The target is a gluconate 2-dehydrogenase subunit 3 family protein from Cognatishimia.

Target sequence: MNRRDALLSFASGIAAATAFPVAAQVSIDRPLLDLVSDTILPEDALTPSASAIGAVDDVLEMVQSHQMLQQLMAFGLQWINQAAGVPFAHLPTEGREQLLKLAQDSDFNQVPGRFFHVLRVLLLEAYYAKPEALAGLPLNSAPQPEGYLPPWS

Starting minibinder sequence: SKDVFKEVMKNGEGSVKLKKGYELEAFKKDGNFVIVLRHKDRAVVIIVPESQPDMAEYLIETLIAVHQ

Structure prediction before any mutation:
């Protein structure tokens, strides 16, 4: 158990706080992570959202043995839930997208920016590993014409 | 590992085989590094600003580390 690692991850652009109680663990707010992930990769007519396809379960599995990544997720979610002055779930869709855009554009050496970019690349890898994600791809066209389509490149 | 992306991009584009069967290809486009990290039948495309090569290195290392 290493409380300093949790605090250092959270405080990349903030002065490090003193250690939390010895018994405390960093935990990931799963309902909030689902909502953030579903804002990044929403359901559409052909494909499920990130949480519905199982990509969020996969991201949690990917990070489960990596304490620093778990801390990044936990503190990134805390920032997400505080930054607009109301809980993320209380924002309309456009507000959620704007807040995530702010995180995306943040300094990568700060928690919001690192959280967003790490979460997104893990989600994209997990999502496009699922057969159900392929239903939304133009499979009757060139195998990899261009763009963001990672599974076939 | 930490310097692999810098070596790949030394001449503006490149590719390299990494540990454990990973392959990295990268090039510049429209002010960004475009990075394709492949392993087996999976690939991830990572797009980062050219001003942030340390982001690219961190994300590549993270994607490899989570599959160990």
């Amino acid at each position: 158990m290493n409380r300093r690692d949790a605090l250092l991850s959270f405080a990349s652009g903030i002065a490090a706080a003193t250690a939390f109680p010895v018994a405390a663990q960093v935990s990931i707010d799963r309902p909030l992570l689902d909502l953030v992930s579903d804002t990044i990769l929403p359901e559409d007519a052909l494909t499920p959202s990130a949480s519905a396809i199982g990509a969020v379960d996969d991201v949690l599995e990917m990070v489960q043995s990596h304490q620093m990544l778990q801390q990044l997720m936990a503190f990134g979610l805390q920032w997400i839930n505080q930054a607009a002055g109301v809980p993320f779930a209380h924002l309309p869709t456009e507000g959620r997208e704007q807040l995530l855009k702010l995180a995306q554009d943040s300094d990568f050496n700060q928690v919001p920016g690192r959280f967003f970019h790490v979460l997104r690349v893990l989600l994209l890898e997990a999502y496009y590993a699922k057969p159900e994600a392929l239903a939304g791809l133009p499979l009757n066209s060139a195998p990899q014409p261009e763009g963001y389509l990672p599974p076939w490149s | 590992s930490k310097d692999v992306f810098k070596e790949v991009m030394k001449n503006g584009e490149g590719s390299v085989k990494l540990k454990k069967g990973y392959e990295l290809e990268a090039f510049k486009k429209d002010g960004n590094f475009v990075i394709v990290l492949r392993h087996k039948d999976r690939a991830v495309v990572i797009i980062v600003p050219e001003s942030q090569p340390d982001m690219a290195e961190y994300l590549i290392e993270t994607l490899i580390a989570v599959h160990q």

All structures and effects on binding described here are computed, reflecting a model's assessment of the interface rather than any measurement.

The first step puts tyrosine in place of Val36, on the binder's third strand, and gives a predicted gain. Neither side chain keeps up a contact with the target, but the binder shifts in its site. The larger ring may act indirectly, through the binder's own packing. This variant becomes the working design.

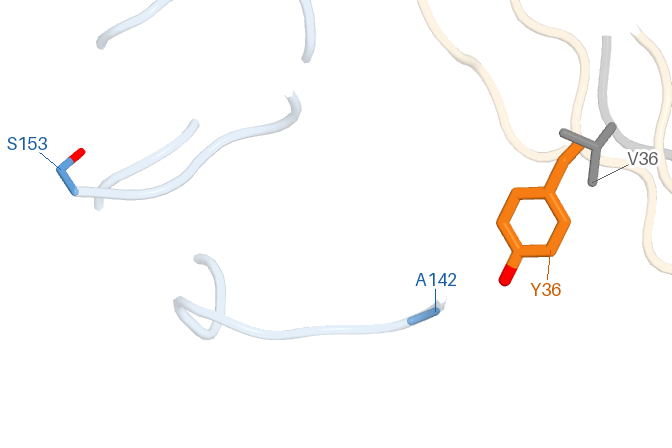
Tyrosine in place of binder Val36, with the old side chain in gray, the new one in orange, and target Ala142 and Ser153 in blue. Only one of the repeated predictions is pictured each time, with dashes for its possible hydrogen bonds; the description keeps to bonds found in a majority of the models.

Glutamine in place of Glu25, on the second strand, leaves predicted affinity about the same. The glutamate has no lasting partner on the target, and the glutamine only grazes target Pro145, so the charge here seems to matter little. The working design keeps Glu25.

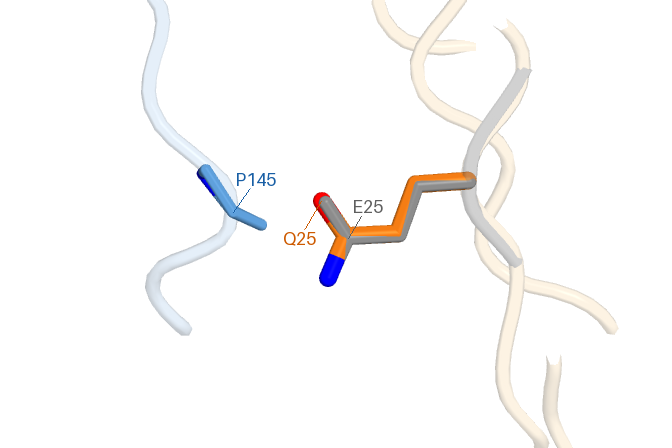
Glutamine in place of binder Glu25 near target Pro145, with the earlier binder superposed on the new pose.

The next step combines histidine in place of Tyr36, alanine in place of Val44 and isoleucine in place of Val66, and predicted affinity rises. Position 36 still lacks a regular target contact. On the fourth strand, Val44 lay against target Glu125, whereas Ala44 meets target Tyr148. On the second helix, Ile66 keeps valine's contacts with target Met62 and Leu122 and also reaches Leu69.

The binder shifts as well. Its Leu37 now rests on target Glu125, while its Arg42 and Asp54 form hydrogen bonds to the target's Tyr128 backbone and Asn109, respectively. Binder Leu59 leaves target Phe108 and His117, and binder Leu63 leaves Glu125. No single substitution can be credited, and all three are carried forward.

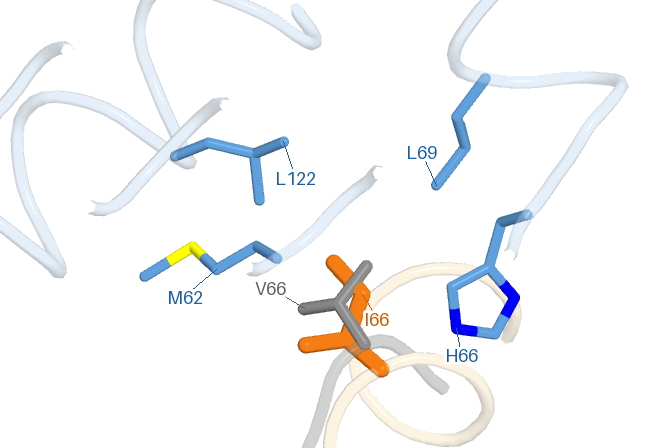
Isoleucine in place of binder Val66, among target Met62, His66, Leu69 and Leu122.

With valine in place of His36, restoring the starting residue, the design is predicted to bind far more weakly. Neither residue holds a target contact, yet the binder adopts a different pose. Together with the first step, this suggests that a ring at position 36 supports the binding arrangement better than a small branched side chain, although direct contacts do not show how. His36 stays.

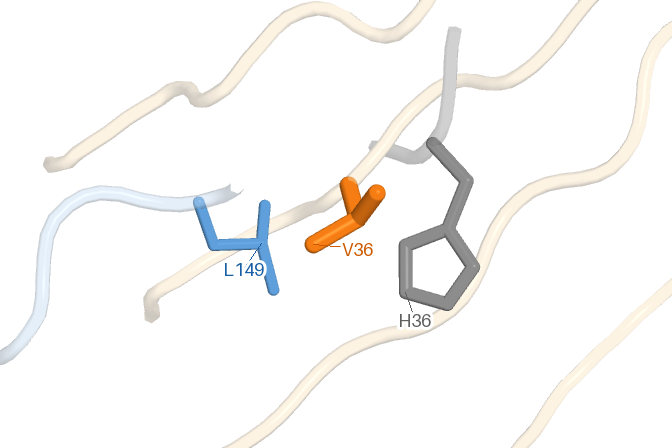
Valine in place of binder His36, shown with target Leu149.

Valine in place of Ile66, another reversion, makes no appreciable difference to predicted binding. The pose shifts, and the shorter side chain retains target Met62 while giving up Leu69 and Leu122. Isoleucine's extra contacts therefore seem unlikely to account alone for the gain predicted for the triple substitution. The working design retains Ile66.

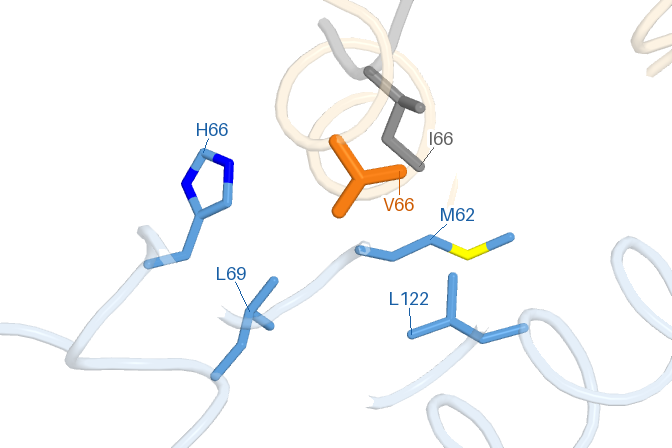
Valine in place of binder Ile66, with target Met62, His66, Leu69 and Leu122.

Arginine in place of Tyr58, on the second helix, brings a large predicted loss. The tyrosine lies against target Phe108, Arg114 and Val118. In a different pose, the arginine still meets Phe108 and forms a hydrogen bond to target Asn109, but it loses Val118 and brings its positive charge close to Arg114. Repulsion and the loss of a broad aromatic face probably outweigh the new bond, and Tyr58 is kept.

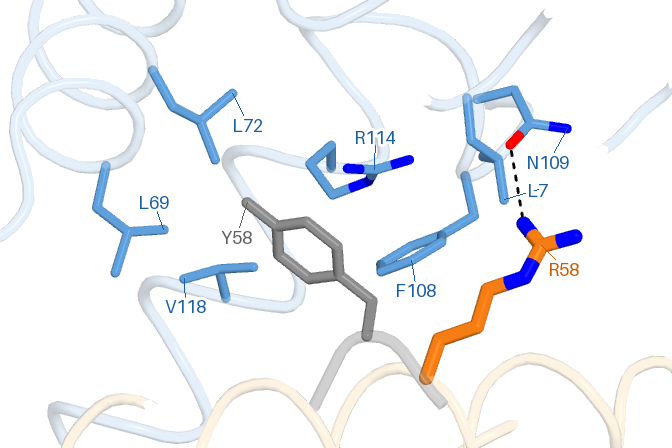
Arginine in place of binder Tyr58, with target residues including Phe108, Asn109, Arg114 and Val118.

Asparagine in place of Leu59, together with glutamate in place of Ala65, yields a much poorer predicted binder. Both positions lie on the second helix. Leu59 covers target Val118 and Val121, while the polar asparagine reaches only Val121. Ala65 makes a backbone hydrogen bond to target His66, whereas Glu65 simply rests against that residue.

As the binder shifts, its Ala44 gains contact with target Glu125 and its Leu37 loses it, and its Arg42 parts from the target's Tyr128 backbone and Ala129. An amide facing nonpolar valines is a plausible cause of the loss, but the two effects cannot be separated. Neither substitution is kept.

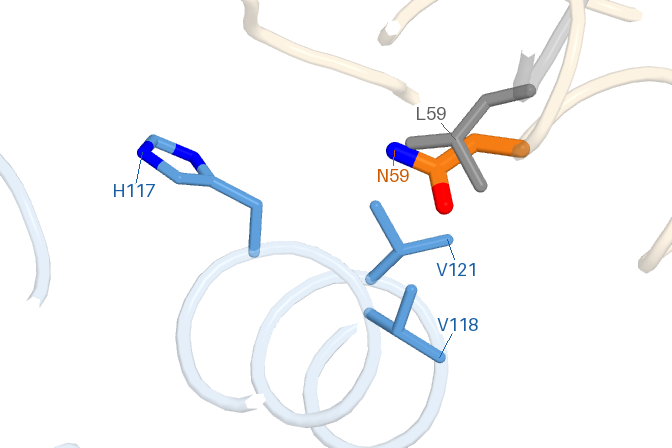
Asparagine in place of binder Leu59 near target His117, Val118 and Val121, with the earlier binder superposed on the new pose.

Histidine in place of Ile66 is computed to be strongly unfavorable. Isoleucine sits among target Met62, Leu69 and Leu122, but the variant cannot be placed reliably on the target, so its contacts are unknown. Since valine is tolerated here, the likely difficulty is fitting a flat, polar ring into a patch suited to aliphatic side chains. Ile66 remains.

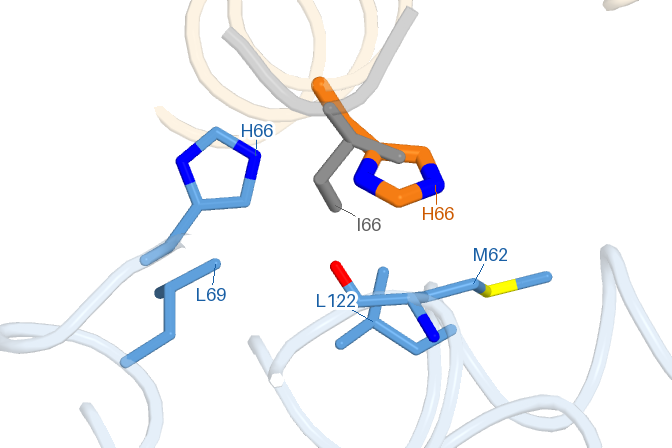
Histidine in place of binder Ile66, shown with the target's Met62, His66, Leu69 and Leu122.

When the binder takes asparagine in place of Arg38, tyrosine in place of Asp54 and leucine in place of Ile66, predicted affinity falls. Position 38, on the third strand, has no persistent target contact before or after this step. On the second helix, Tyr54 exchanges aspartate's hydrogen bond to target Asn109 for one to Arg114, and lies against Phe108 and Asn109. Leu66 keeps target Leu69 and Leu122 but trades Met62 for target His66. The contacts do not reveal which substitution is responsible, and all three are dropped.

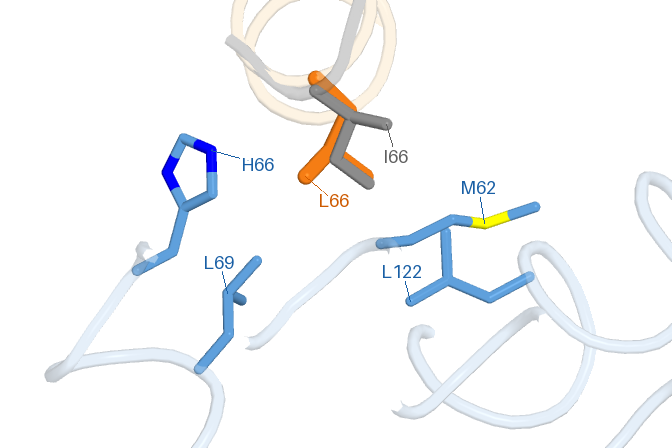
Leucine in place of binder Ile66, beside target Met62, His66, Leu69 and Leu122.

Phenylalanine in place of both Leu37 and Tyr58 produces a large predicted loss. The contacts hardly explain it: Phe37 meets target Glu125 as leucine did, and Phe58 keeps target Phe108, Arg114 and Val118 while adding Met68. Either the added bulk on the third strand or the missing tyrosine hydroxyl could be costly. The working design is unchanged.

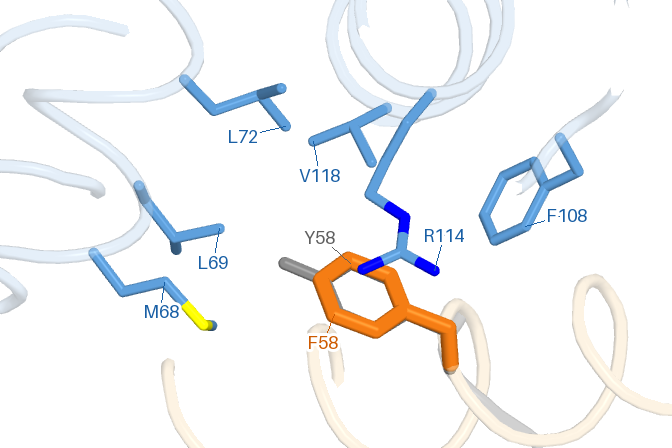
Phenylalanine in place of binder Tyr58, with target residues including Met68, Phe108, Arg114 and Val118.

With valine in place of Ala44 and asparagine in place of Asp54, the design is predicted to bind more tightly. Position 44 leaves target Tyr148 and returns to Glu125, its partner in the starting design. Asn54 lacks aspartate's hydrogen bond to target Asn109 and only brushes that residue and Phe108. Fuller packing by valine or removal of a negative charge may more than repay the lost bond, though neither is tested alone. Both substitutions enter the working design.

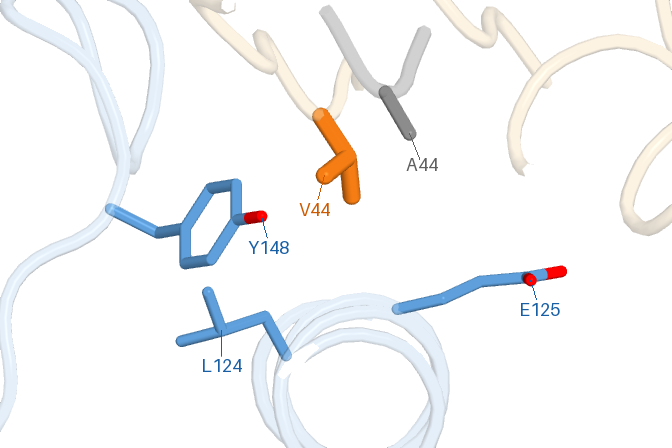
Valine in place of binder Ala44, near target Leu124, Glu125 and Tyr148.

Valine in place of Ala43, on the fourth strand, is computed to be roughly neutral. Although its neighbors in the binder, Arg42 and Val44, both engage the target, position 43 makes no sustained contact with either side chain. The added methyl groups apparently have nothing to grip, and alanine stays.

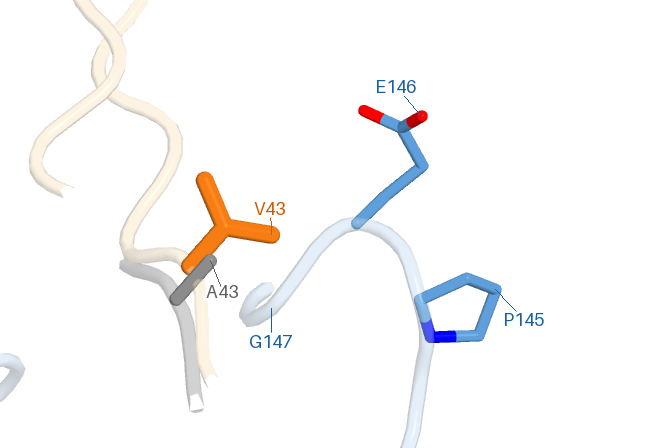
Valine in place of binder Ala43, shown with target Pro145, Glu146 and Gly147.

With valine in place of Thr62, on the second helix, predicted affinity holds about level. These similarly shaped residues both lean on target Leu69, which suggests that the threonine hydroxyl is dispensable. Binder Arg42 loses a contact with target Leu134 at no evident net cost. Thr62 is retained.

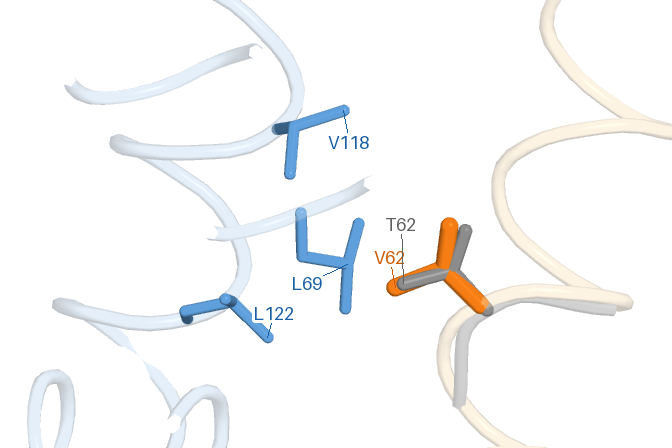
Valine in place of binder Thr62, with target Leu69, Val118 and Leu122.

Leucine in place of Ala65 gives neither a clear predicted gain nor a loss. Alanine's backbone hydrogen bond to target His66 gives way to packing against the same residue, perhaps an even exchange. There appears to be room for a larger side chain near this end of the helix, but the working design keeps alanine.

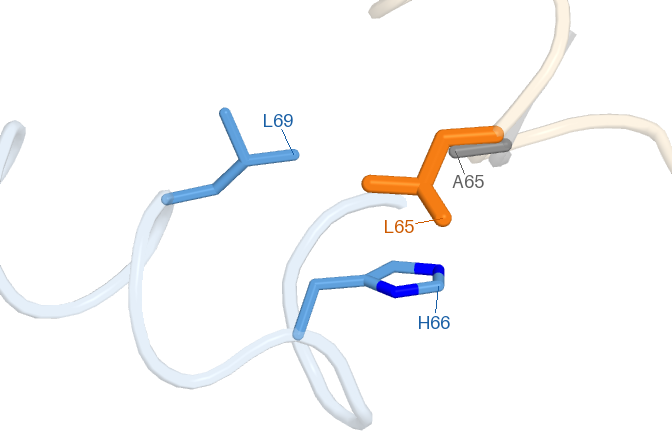
Leucine in place of binder Ala65, beside target His66 and Leu69.

A step pairing threonine in place of Ile46 with lysine in place of Leu59 makes predicted affinity fall sharply. In the working design, Ile46 from the fourth strand and Leu59 from the second helix converge on target Val121, and Leu59 also covers Val118. The variant has no dependable pose from which to read contacts. A hydroxyl and a charge probably disrupt this nonpolar cluster, in keeping with the earlier loss involving Asn59, though position 59 changes alone in neither case. Both substitutions are set aside.

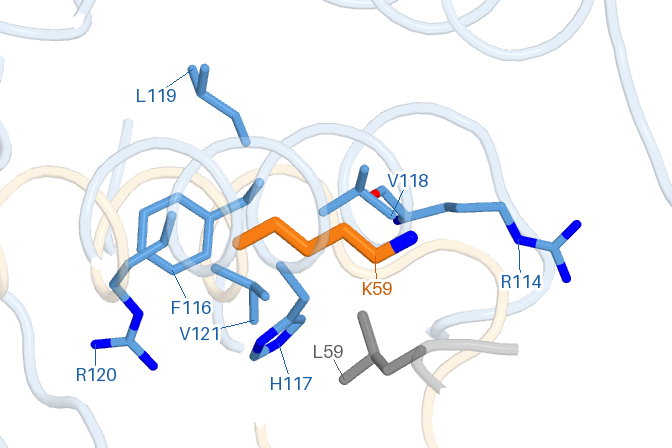
Lysine in place of binder Leu59, with the variant superposed on the earlier pose beside target residues including His117, Val118 and Val121.

Tyrosine in place of Asn54 leaves predicted binding essentially unchanged. Where asparagine skims target Phe108 and Asn109, tyrosine settles against both and forms a hydrogen bond to target Arg114. The added contacts may be offset by the cost of immobilizing a larger side chain and stripping water from polar groups. Asn54 stays.

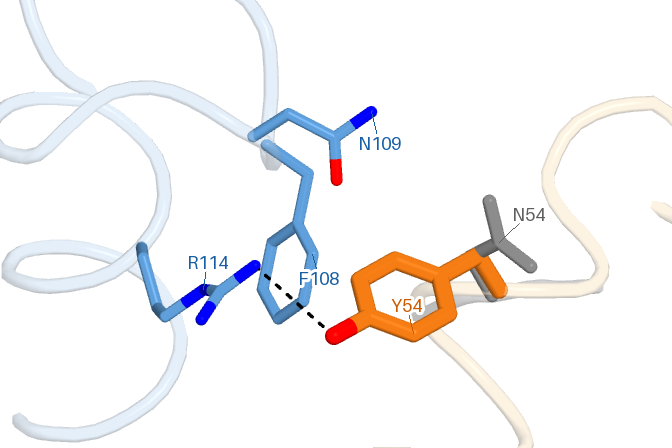
Tyrosine in place of binder Asn54, with target Phe108, Asn109 and Arg114.

The best design overall thus carries histidine in place of Val36, asparagine in place of Asp54 and isoleucine in place of Val66, with position 44 back at its original valine. It is a far better predicted binder than the starting design, and its interface is modelled with confidence.

Final sequence: SKDVFKEVMKNGEGSVKLKKGYELEAFKKDGNFVIHLRHKDRAVVIIVPESQPNMAEYLIETLIAIHQ

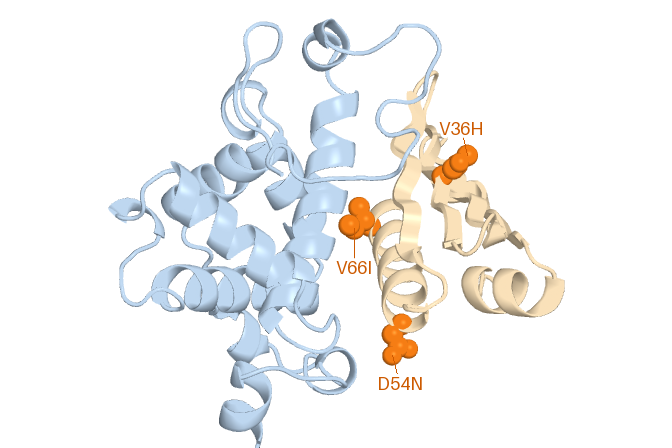
The whole final complex, with the target in pale blue, the binder in pale orange and the side chains that differ from the start as orange spheres.

Against this target, the predictions favor a binder whose second helix presents a largely nonpolar face. Binder Met55 and Tyr58 meet target Phe108, with the tyrosine extending to Arg114 and Val118, and the aliphatic side chains of binder Ile46, Leu59 and Leu63 gather around target Val121. Position 62 accepts threonine or valine against target Leu69, and position 66 accepts isoleucine or valine against target Met62. Polar contacts complete the interface: binder His67 forms a hydrogen bond to target Glu125, which binder Leu37 and Val44 also touch, and binder Arg42 bonds to the target backbone at Tyr128 and Ala129. The roles of positions 42, 55, 63 and 67 rest on modelled contacts alone.

The predictions also favor histidine or tyrosine over valine at binder position 36, despite its lack of a steady contact. Uncharged asparagine and tyrosine serve about equally at 54, and the single substitutions at 25, 43 and 65 change little. The clearest things to avoid are arginine at 58, close to target Arg114, and histidine at 66. Polar or charged residues at 46 and 59, and phenylalanine at both 37 and 58, also appear unfavorable, though that evidence comes only from combined substitutions.